The target is a bacterial plasmid stabilization system protein: MSREVVWLPDAVTDLMRLRKFIQEKNPNAAKRAANKIKEGALTLMSNPESGRPVEGLSSFREILIPFGTGNYVLRYREENVTIAVVRVWHSKEERT

The starting design is an 83-residue minibinder: MSLKELEKLAKKLERLLKEAEKQLPTAPEKEKDEMAEHITRLMEAFLADPDKFPELADAKRRLNRMFQEILVGSLLASMESNN

The two are predicted to dock like this:
């Protein structure tokens, strides 16, 4: 039975923020970031246990996607045959 | 929200998603962002209480699928094509 990745509204808002932030600075970086994020989501479809547990949130996991000097972090939870992406951000956003 | 209000919201969301499917490929970037933000906020409100009205389970699944295919798909493709 194939799994399905769905992006919850908070994660879609995160994507819009990331797109605007990166695209203003470096359009080629935005393209590479999009590809990396898509690749990470595809990995979750075949291997949903690849992410690390989130402390204090027992149903959530995170994968780290290396990019630049930091990581994109994709937080998700598995819901039966659905993988729900709840948040996405870059570890260096706070420094900008 | 009441069941009646959610049914009206579902009809509005379906209309907006179909319009987004037509307009997002060619709309100016600012209009794309505004449309995406508006639809996303309405989807959040529609899905806020997933268990409350089982009568809407099919509508919730269908509209969420449209949201993923049209809005999320367009957003990711937009990031890829800015080369």
């Amino acid at each position: 039975m194939s799994r399905e990745v769905v992006w919850l509204p908070d994660a879609v808002t995160d994507l819009m923020r990331l797109r605007k932030f990166i695209q203003e600075k470096n359009p080629n970086a935005a393209k590479r970031a999009a590809n990396k994020i898509k690749e990470g989501a595809l990995t979750l479809m075949s291997n949903p246990e690849s992410g690390r547990p989130v402390e204090g949130l027992s149903s959530f996991r995170e994968i780290l996607i290396p990019f630049g000097t930091g990581n994109y972090v994709l937080r998700y939870r598995e819901e039966n045959v659905t993988i729900a992406v709840v948040r996405v951000w870059h570890s260096k956003e706070e420094r900008t | 929200m009441s069941l009646k209000e959610l049914e009206k919201l579902a009809k509005k969301l379906e209309r907006l998603l179909k319009e987004a499917e037509k307009q997002l490929p060619t709309a100016p970037e600012k209009e794309k962002d505004e449309m995406a933000e508006h639809i996303t906020r309405l989807m959040e409100a529609f899905l806020a209480d997933p268990d409350k009205f089982p009568e809407l389970a099919d509508a919730k699944r269908r509209l969420n699928r449209m949201f993923q295919e049209i809005l999320v798909g367009s957003l990711l493709a937009s990031m890829e094509s800015n080369n």

The site runs from a target strand carrying Val6 and Trp7 onto a helical surface, where nonpolar Pro9, Val12, Leu15 and Met16 lie alongside positively charged Arg19, Lys20 and Lys38. The binder covers it with its second and third helices.

Every structure and every effect on binding described here comes from computation, not experiment. Each step makes one or two swaps in the binder and is compared with the running best, initially the starting design.

With p.Lys60Glu in place, predicted binding stays level. This position on the binder's third helix has no lasting contact with the target as either lysine or glutamate, which probably explains why reversing its charge matters so little. Lys60 stays.

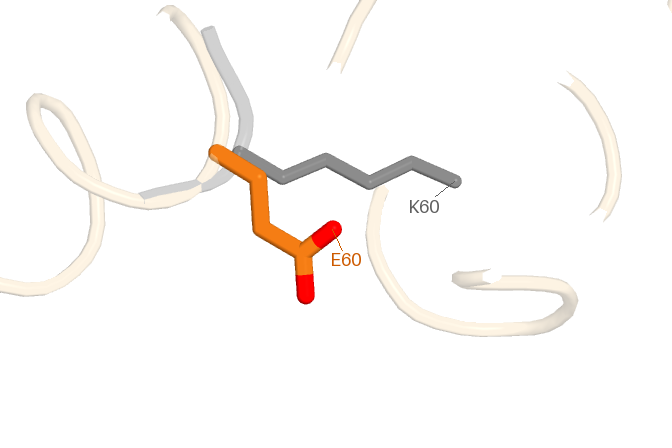
The p.Lys60Glu swap, with the old side chain in gray and the new in orange; target residues, blue in these close-ups, are too distant to appear here. Only one of the repeated predictions is pictured each time, with dashes for its possible hydrogen bonds; the text goes by what most predictions agree on, which may be fewer bonds.

For binding to the target, the pair p.Leu71Ile and p.Leu75Ile is predicted to be beneficial. On the third helix, Ile71 just grazes target Val12, where leucine had no steady partner. Position 75 shifts from target Met16 and Arg19 to Leu15 and Met16, and binder Thr40 picks up target Val12. Branching closer to the backbone may suit this nonpolar patch, though neither swap can be credited alone. Both enter the running best.

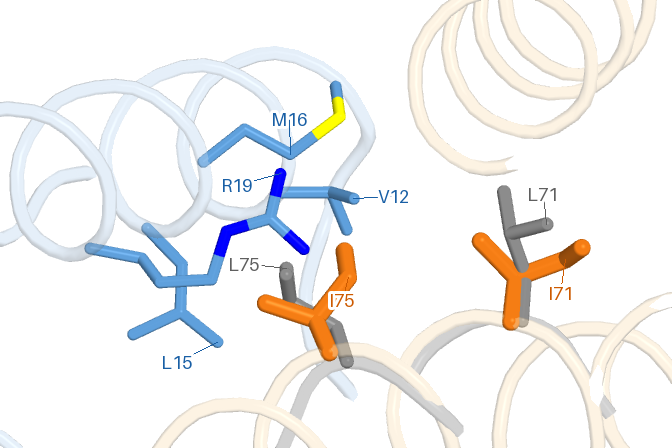
The p.Leu71Ile and p.Leu75Ile swaps, with target Val12, Leu15, Met16 and Arg19.

With p.Glu29Gln, modelled binding improves. On the second helix, Glu29 forms a salt bridge with target Arg19, while the similarly sized but neutral glutamine simply rests against it. Binder Asp33 already pairs with that arginine, so another acid may add too little to repay the cost of shedding its water. Gln29 is carried forward.

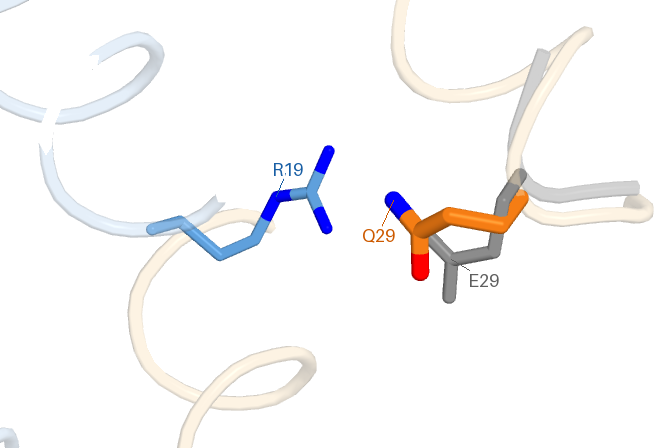
The p.Glu29Gln swap beside target Arg19.

With p.Ile75Phe in place, computed binding falls sharply. The ring keeps isoleucine's contacts with target Leu15 and Met16 and also reaches Arg19. However, binder Gln29 loses Arg19, and binder Met79 loses its backbone hydrogen bond to target Lys31. The likely problem is bulk, with the ring nudging its neighbours out of position. Ile75 stays.

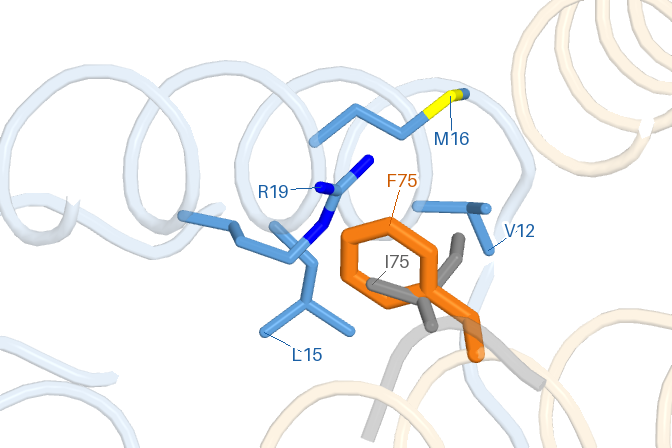
The p.Ile75Phe swap among target Val12, Leu15, Met16 and Arg19.

For predicted binding, the combination of p.Glu80Asp and p.Asn82Met is neutral. The shorter acid on the third helix preserves the salt bridge to target Lys38. In the binder's tail, Met82 gives up asparagine's hydrogen bond to target Gln23 and lies against Arg19, Gln23 and Ala30. The backbone bond from binder Met79 to target Lys31 also goes. Gains and losses may cancel, and neither swap is kept.

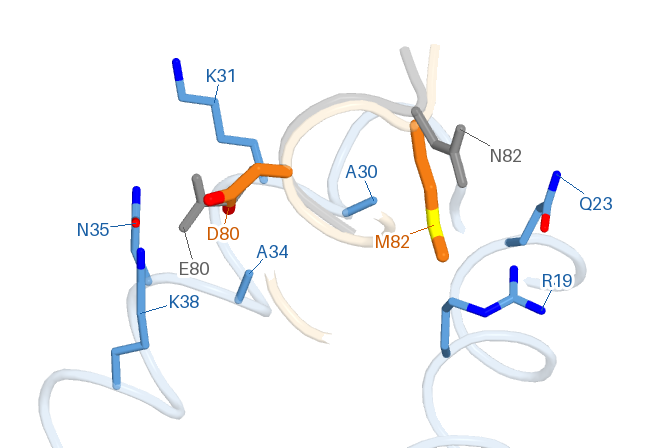
The p.Glu80Asp and p.Asn82Met swaps, with target residues including Arg19, Gln23, Ala30 and Lys38.

With p.Asp33Met, binding is expected to weaken. Methionine still touches target Arg19 from the second helix but cannot replace aspartate's salt bridge, and binder Glu37 loses its bridge to target Lys20. A new hydrogen bond from binder Ser78 to target Arg19 apparently does not make up for the lost charge pairing. Asp33 remains.

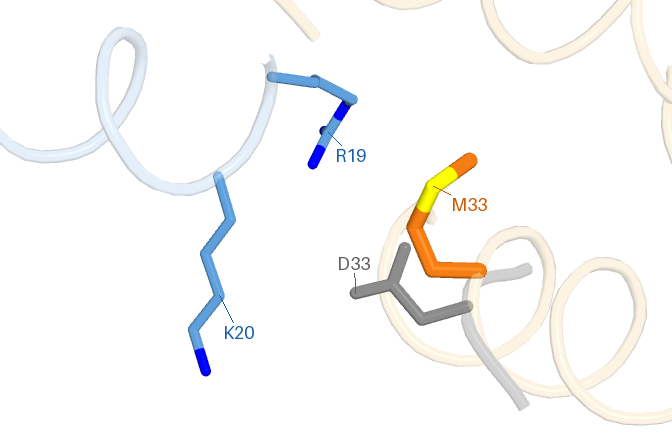
The p.Asp33Met swap near target Arg19 and Lys20.

With p.Glu37Pro in place, predicted binding falls. Proline retains the contact with target Met16 but drops the salt bridge to Lys20. It also lacks the backbone hydrogen that helical bonding needs, so strain in the second helix may add to the cost. The running best keeps Glu37.

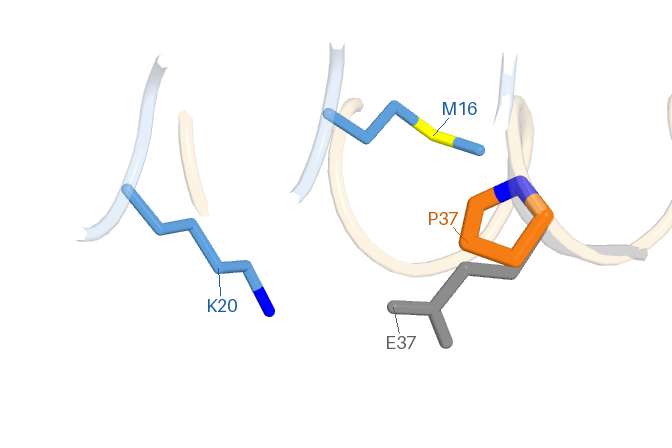
The p.Glu37Pro swap beside target Met16 and Lys20.

For binding to the target, p.Leu76Val is computed to be neutral. Leucine on the third helix reaches target Leu15 and Lys38, whereas the shorter valine reaches only Lys38. That suggests this particular contact with Leu15 is dispensable. With nothing gained, Leu76 stays.

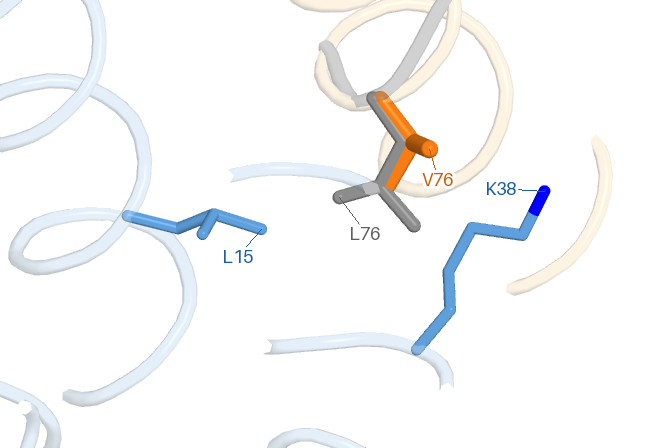
The p.Leu76Val swap, with target Leu15 and Lys38.

With p.Asn64Glu, modelled binding holds steady. Asn64, on the third helix, only brushes target Val6, and glutamate finds no lasting partner. There seems to be little to lose here, and the swap is set aside.

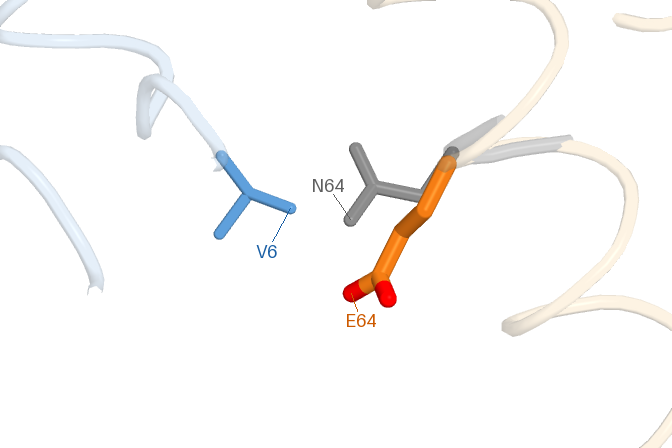
The p.Asn64Glu swap near target Val6.

With p.Gln68Ile in place, predicted binding falls steeply. Both side chains sit against target Val6 and Trp7 from the third helix, but isoleucine cannot make glutamine's hydrogen bond to the Trp7 backbone. Elsewhere, binder Leu76 and Glu80 gain target Ala34, while binder Thr40 loses target Val12. Covering a polar backbone group without offering it a partner is a plausible cause of the drop. The step is discarded.

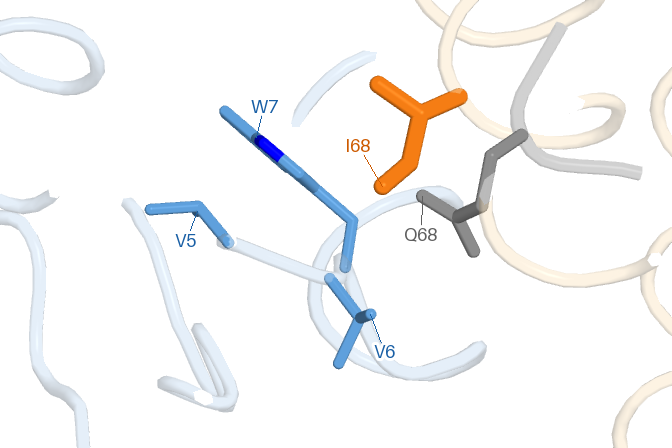
The p.Gln68Ile swap against target Val5, Val6 and Trp7.

For computed binding, p.Asn64Ser is neutral. The small serine loses asparagine's faint touch on target Val6, as glutamate did, which again suggests that the touch contributes little. The running best is unchanged.

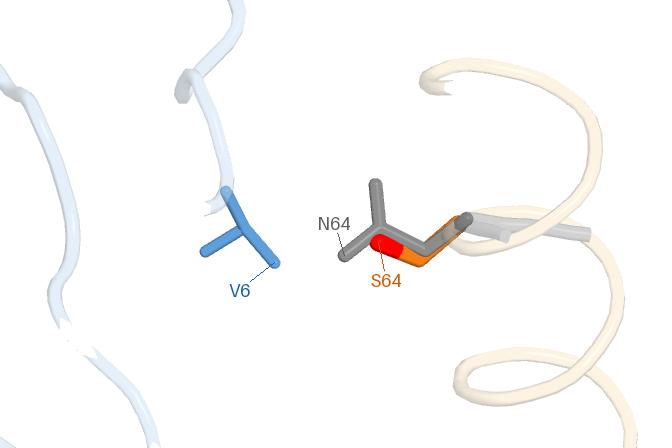
The p.Asn64Ser swap near target Val6.

With p.Gln68Thr, predicted binding improves greatly. Threonine preserves both the packing against target Val6 and Trp7 and the hydrogen bond to the Trp7 backbone. Around it, binder Asn64, Arg65 and Phe67 settle onto target Val6, Glu4 and Pro9 respectively, although binder Thr40 loses target Val12.

Threonine branches like isoleucine but carries a hydroxyl, and it is shorter than glutamine. A reasonable reading is that it satisfies the strand's backbone while letting the helix draw closer. Thr68 joins the running best.

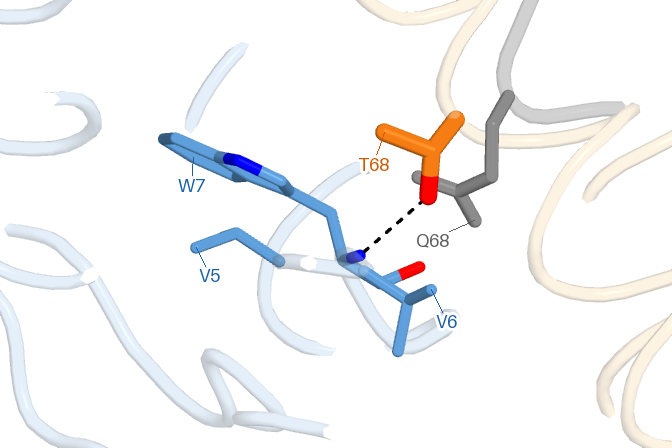
The p.Gln68Thr swap against target Val5, Val6 and Trp7.

With p.Gln29Asp and p.Asn64Trp in place, modelled binding falls. Asp29 hardly reaches target Arg19, on which glutamine rested. Trp64 spreads beyond target Val6 to Trp7, Leu8 and Ala84 and hydrogen bonds to the Trp7 backbone, while binder Arg65 loses target Glu4. Despite the tryptophan's broad footprint, either swap could be responsible, and both are dropped.

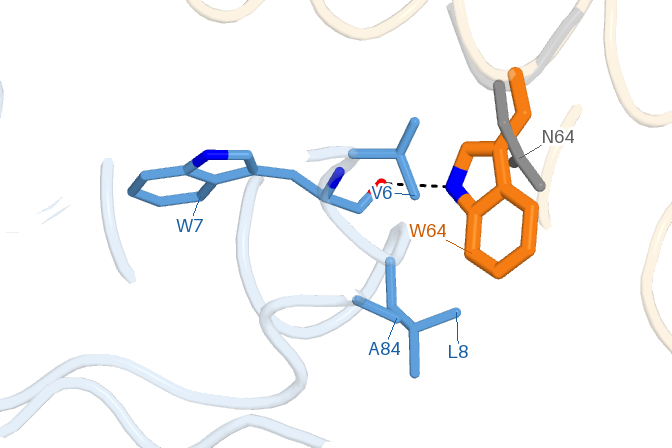
The p.Asn64Trp swap, with target Val6, Trp7, Leu8 and Ala84.

For binding to the target, the pair p.Phe67Asp and p.Leu76Gln is predicted to be severely detrimental. In the running best, Phe67 covers target Pro9 and Val12, and Leu76 meets target Leu15, Ala34 and Lys38. The variant cannot be placed reliably on the target, so its contacts are unknown. Making both hydrophobic residues polar probably undermines the third helix's binding face, but their shares cannot be separated. Neither swap is kept.

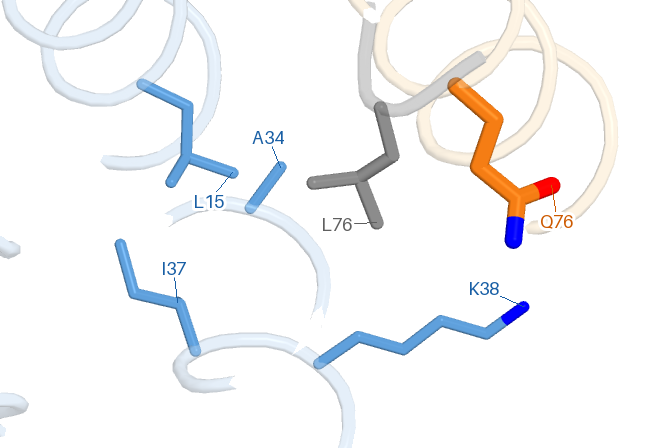
The p.Leu76Gln swap, with target Leu15, Ala34, Ile37 and Lys38.

With p.Phe67Leu and p.Asn82Ser, computed binding holds steady. Leu67 keeps target Val12 but loses Pro9, and binder Thr40 regains Val12. In the tail, serine lets go of asparagine's contact with target Pro27. A smaller hydrophobic residue seems adequate at 67, at least in this pairing, but the running best stands.

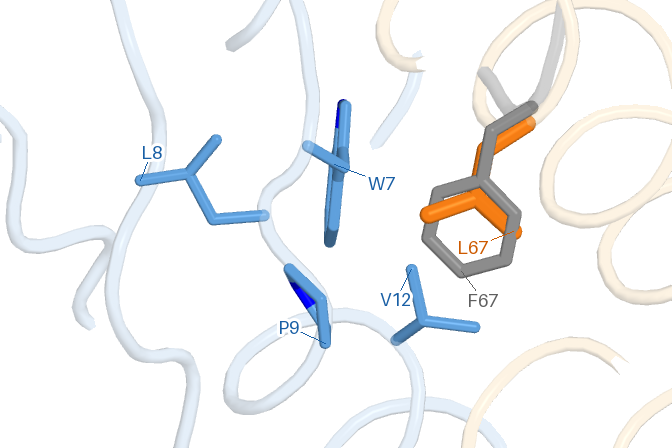
The p.Phe67Leu swap beside target Trp7, Leu8, Pro9 and Val12.

With p.Ile75Asp in place, predicted binding stays level. Aspartate touches target Leu15, Met16 and Arg19, as isoleucine now does, and adds a salt bridge to Arg19. Binder Asp33 and Ala36 gain target Met16, and binder Leu76 gains target Ile37, while binder Gln29 and Asp33 lose their packing on target Arg19 and Lys20 respectively. The bridge may offset the cost of placing a charge beside nonpolar residues. Ile75 is retained.

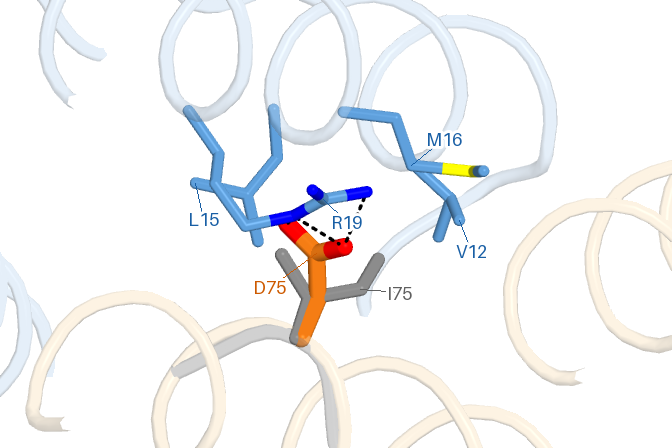
The p.Ile75Asp swap among target Val12, Leu15, Met16 and Arg19.

For modelled binding, p.Glu44Lys together with p.Ala77Ser is neutral. On the second helix, Lys44 still lies against target Pro9 and replaces a like-charge encounter with target Asp10 with a salt bridge. Position 77, on the third helix, has no steady partner either way, and binder Asp33 slips off target Lys20. The contacts do not explain why the better charge match brings no benefit. Neither swap carries forward.

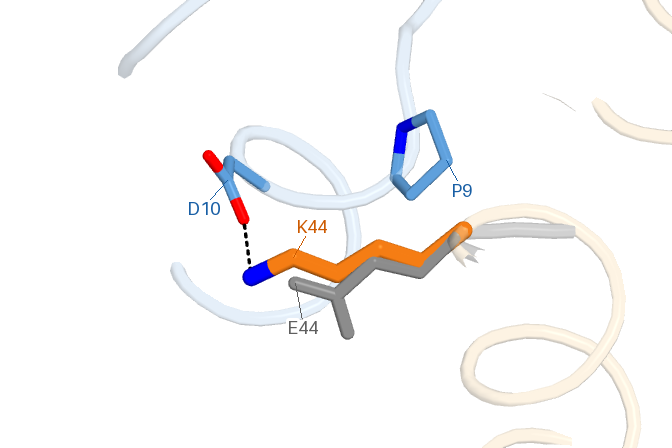
The p.Glu44Lys swap near target Pro9 and Asp10.

With p.Glu80Ile, binding is expected to hold steady. The salt bridge to target Lys38 gives way to packing against Lys31 and Ala34, and binder Met79 loses target Ala33. This looks like an even trade of charge pairing for nonpolar contact, so Glu80 stays.

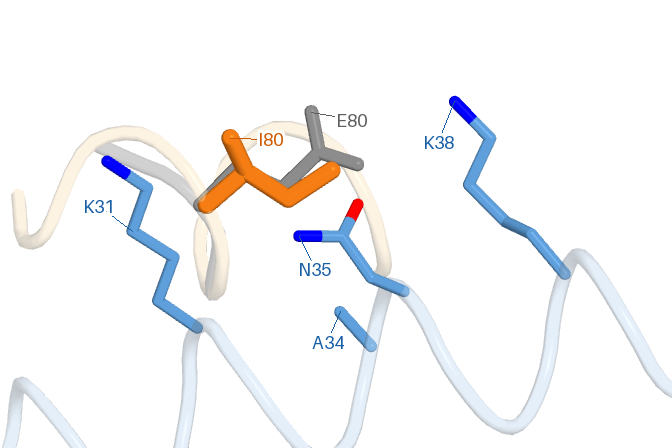
The p.Glu80Ile swap, with target Lys31, Ala34, Asn35 and Lys38.

With p.Ile71Tyr in place, predicted binding falls. Tyrosine only skims target Val12, just as isoleucine does, but binder Gln29, Asp33 and Glu37 lose their packing on target Arg19, Lys20 and Met16 respectively. The larger ring may disturb how the second helix sits. Ile71 stays.

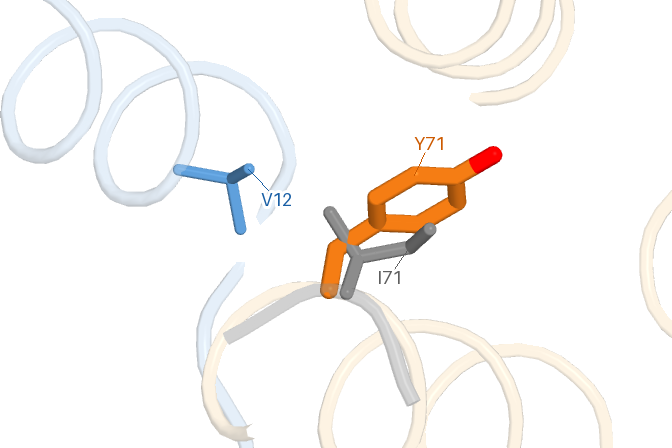
The p.Ile71Tyr swap near target Val12.

The best design overall carries p.Glu29Gln, p.Gln68Thr, p.Leu71Ile and p.Leu75Ile. It is predicted to bind far better than the start, and its interface is modelled with confidence.

Its sequence is: MSLKELEKLAKKLERLLKEAEKQLPTAPQKEKDEMAEHITRLMEAFLADPDKFPELADAKRRLNRMFTEIIVGSILASMESNN

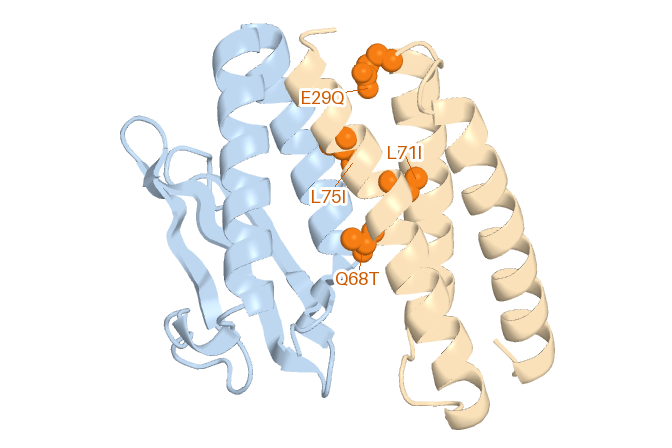
The whole final complex, with the target in pale blue, the binder in pale orange and the side chains that differ from the start as orange spheres.

Against this target, the predictions favor a largely hydrophobic third helix with a short polar residue facing the strand. The clearest preference is at binder position 68, where threonine packs against target Val6 and Trp7 and hydrogen bonds to the Trp7 backbone. The longer glutamine does much less well, and nonpolar isoleucine is far worse again.

Along the same helix, they favor compact side chains at binder positions 71 and 75, with isoleucine serving at both and aspartate tolerated at 75. Positions 67 and 76 are best left hydrophobic, though smaller residues appear acceptable. On the second helix, they favor Asp33 and Glu37 opposite target Arg19 and Lys20, with neutral glutamine at 29.

Binder positions 44, 60, 77, 80 and 82 look permissive for the swaps tried, several of them only in pairs, and 64 accepts glutamate or serine. The changes to avoid, by these predictions, are losing the hydrogen bond at 68, putting aromatic rings at 71 or 75, making 67 and 76 polar together, and trading the acid at 33 for methionine or the one at 37 for proline.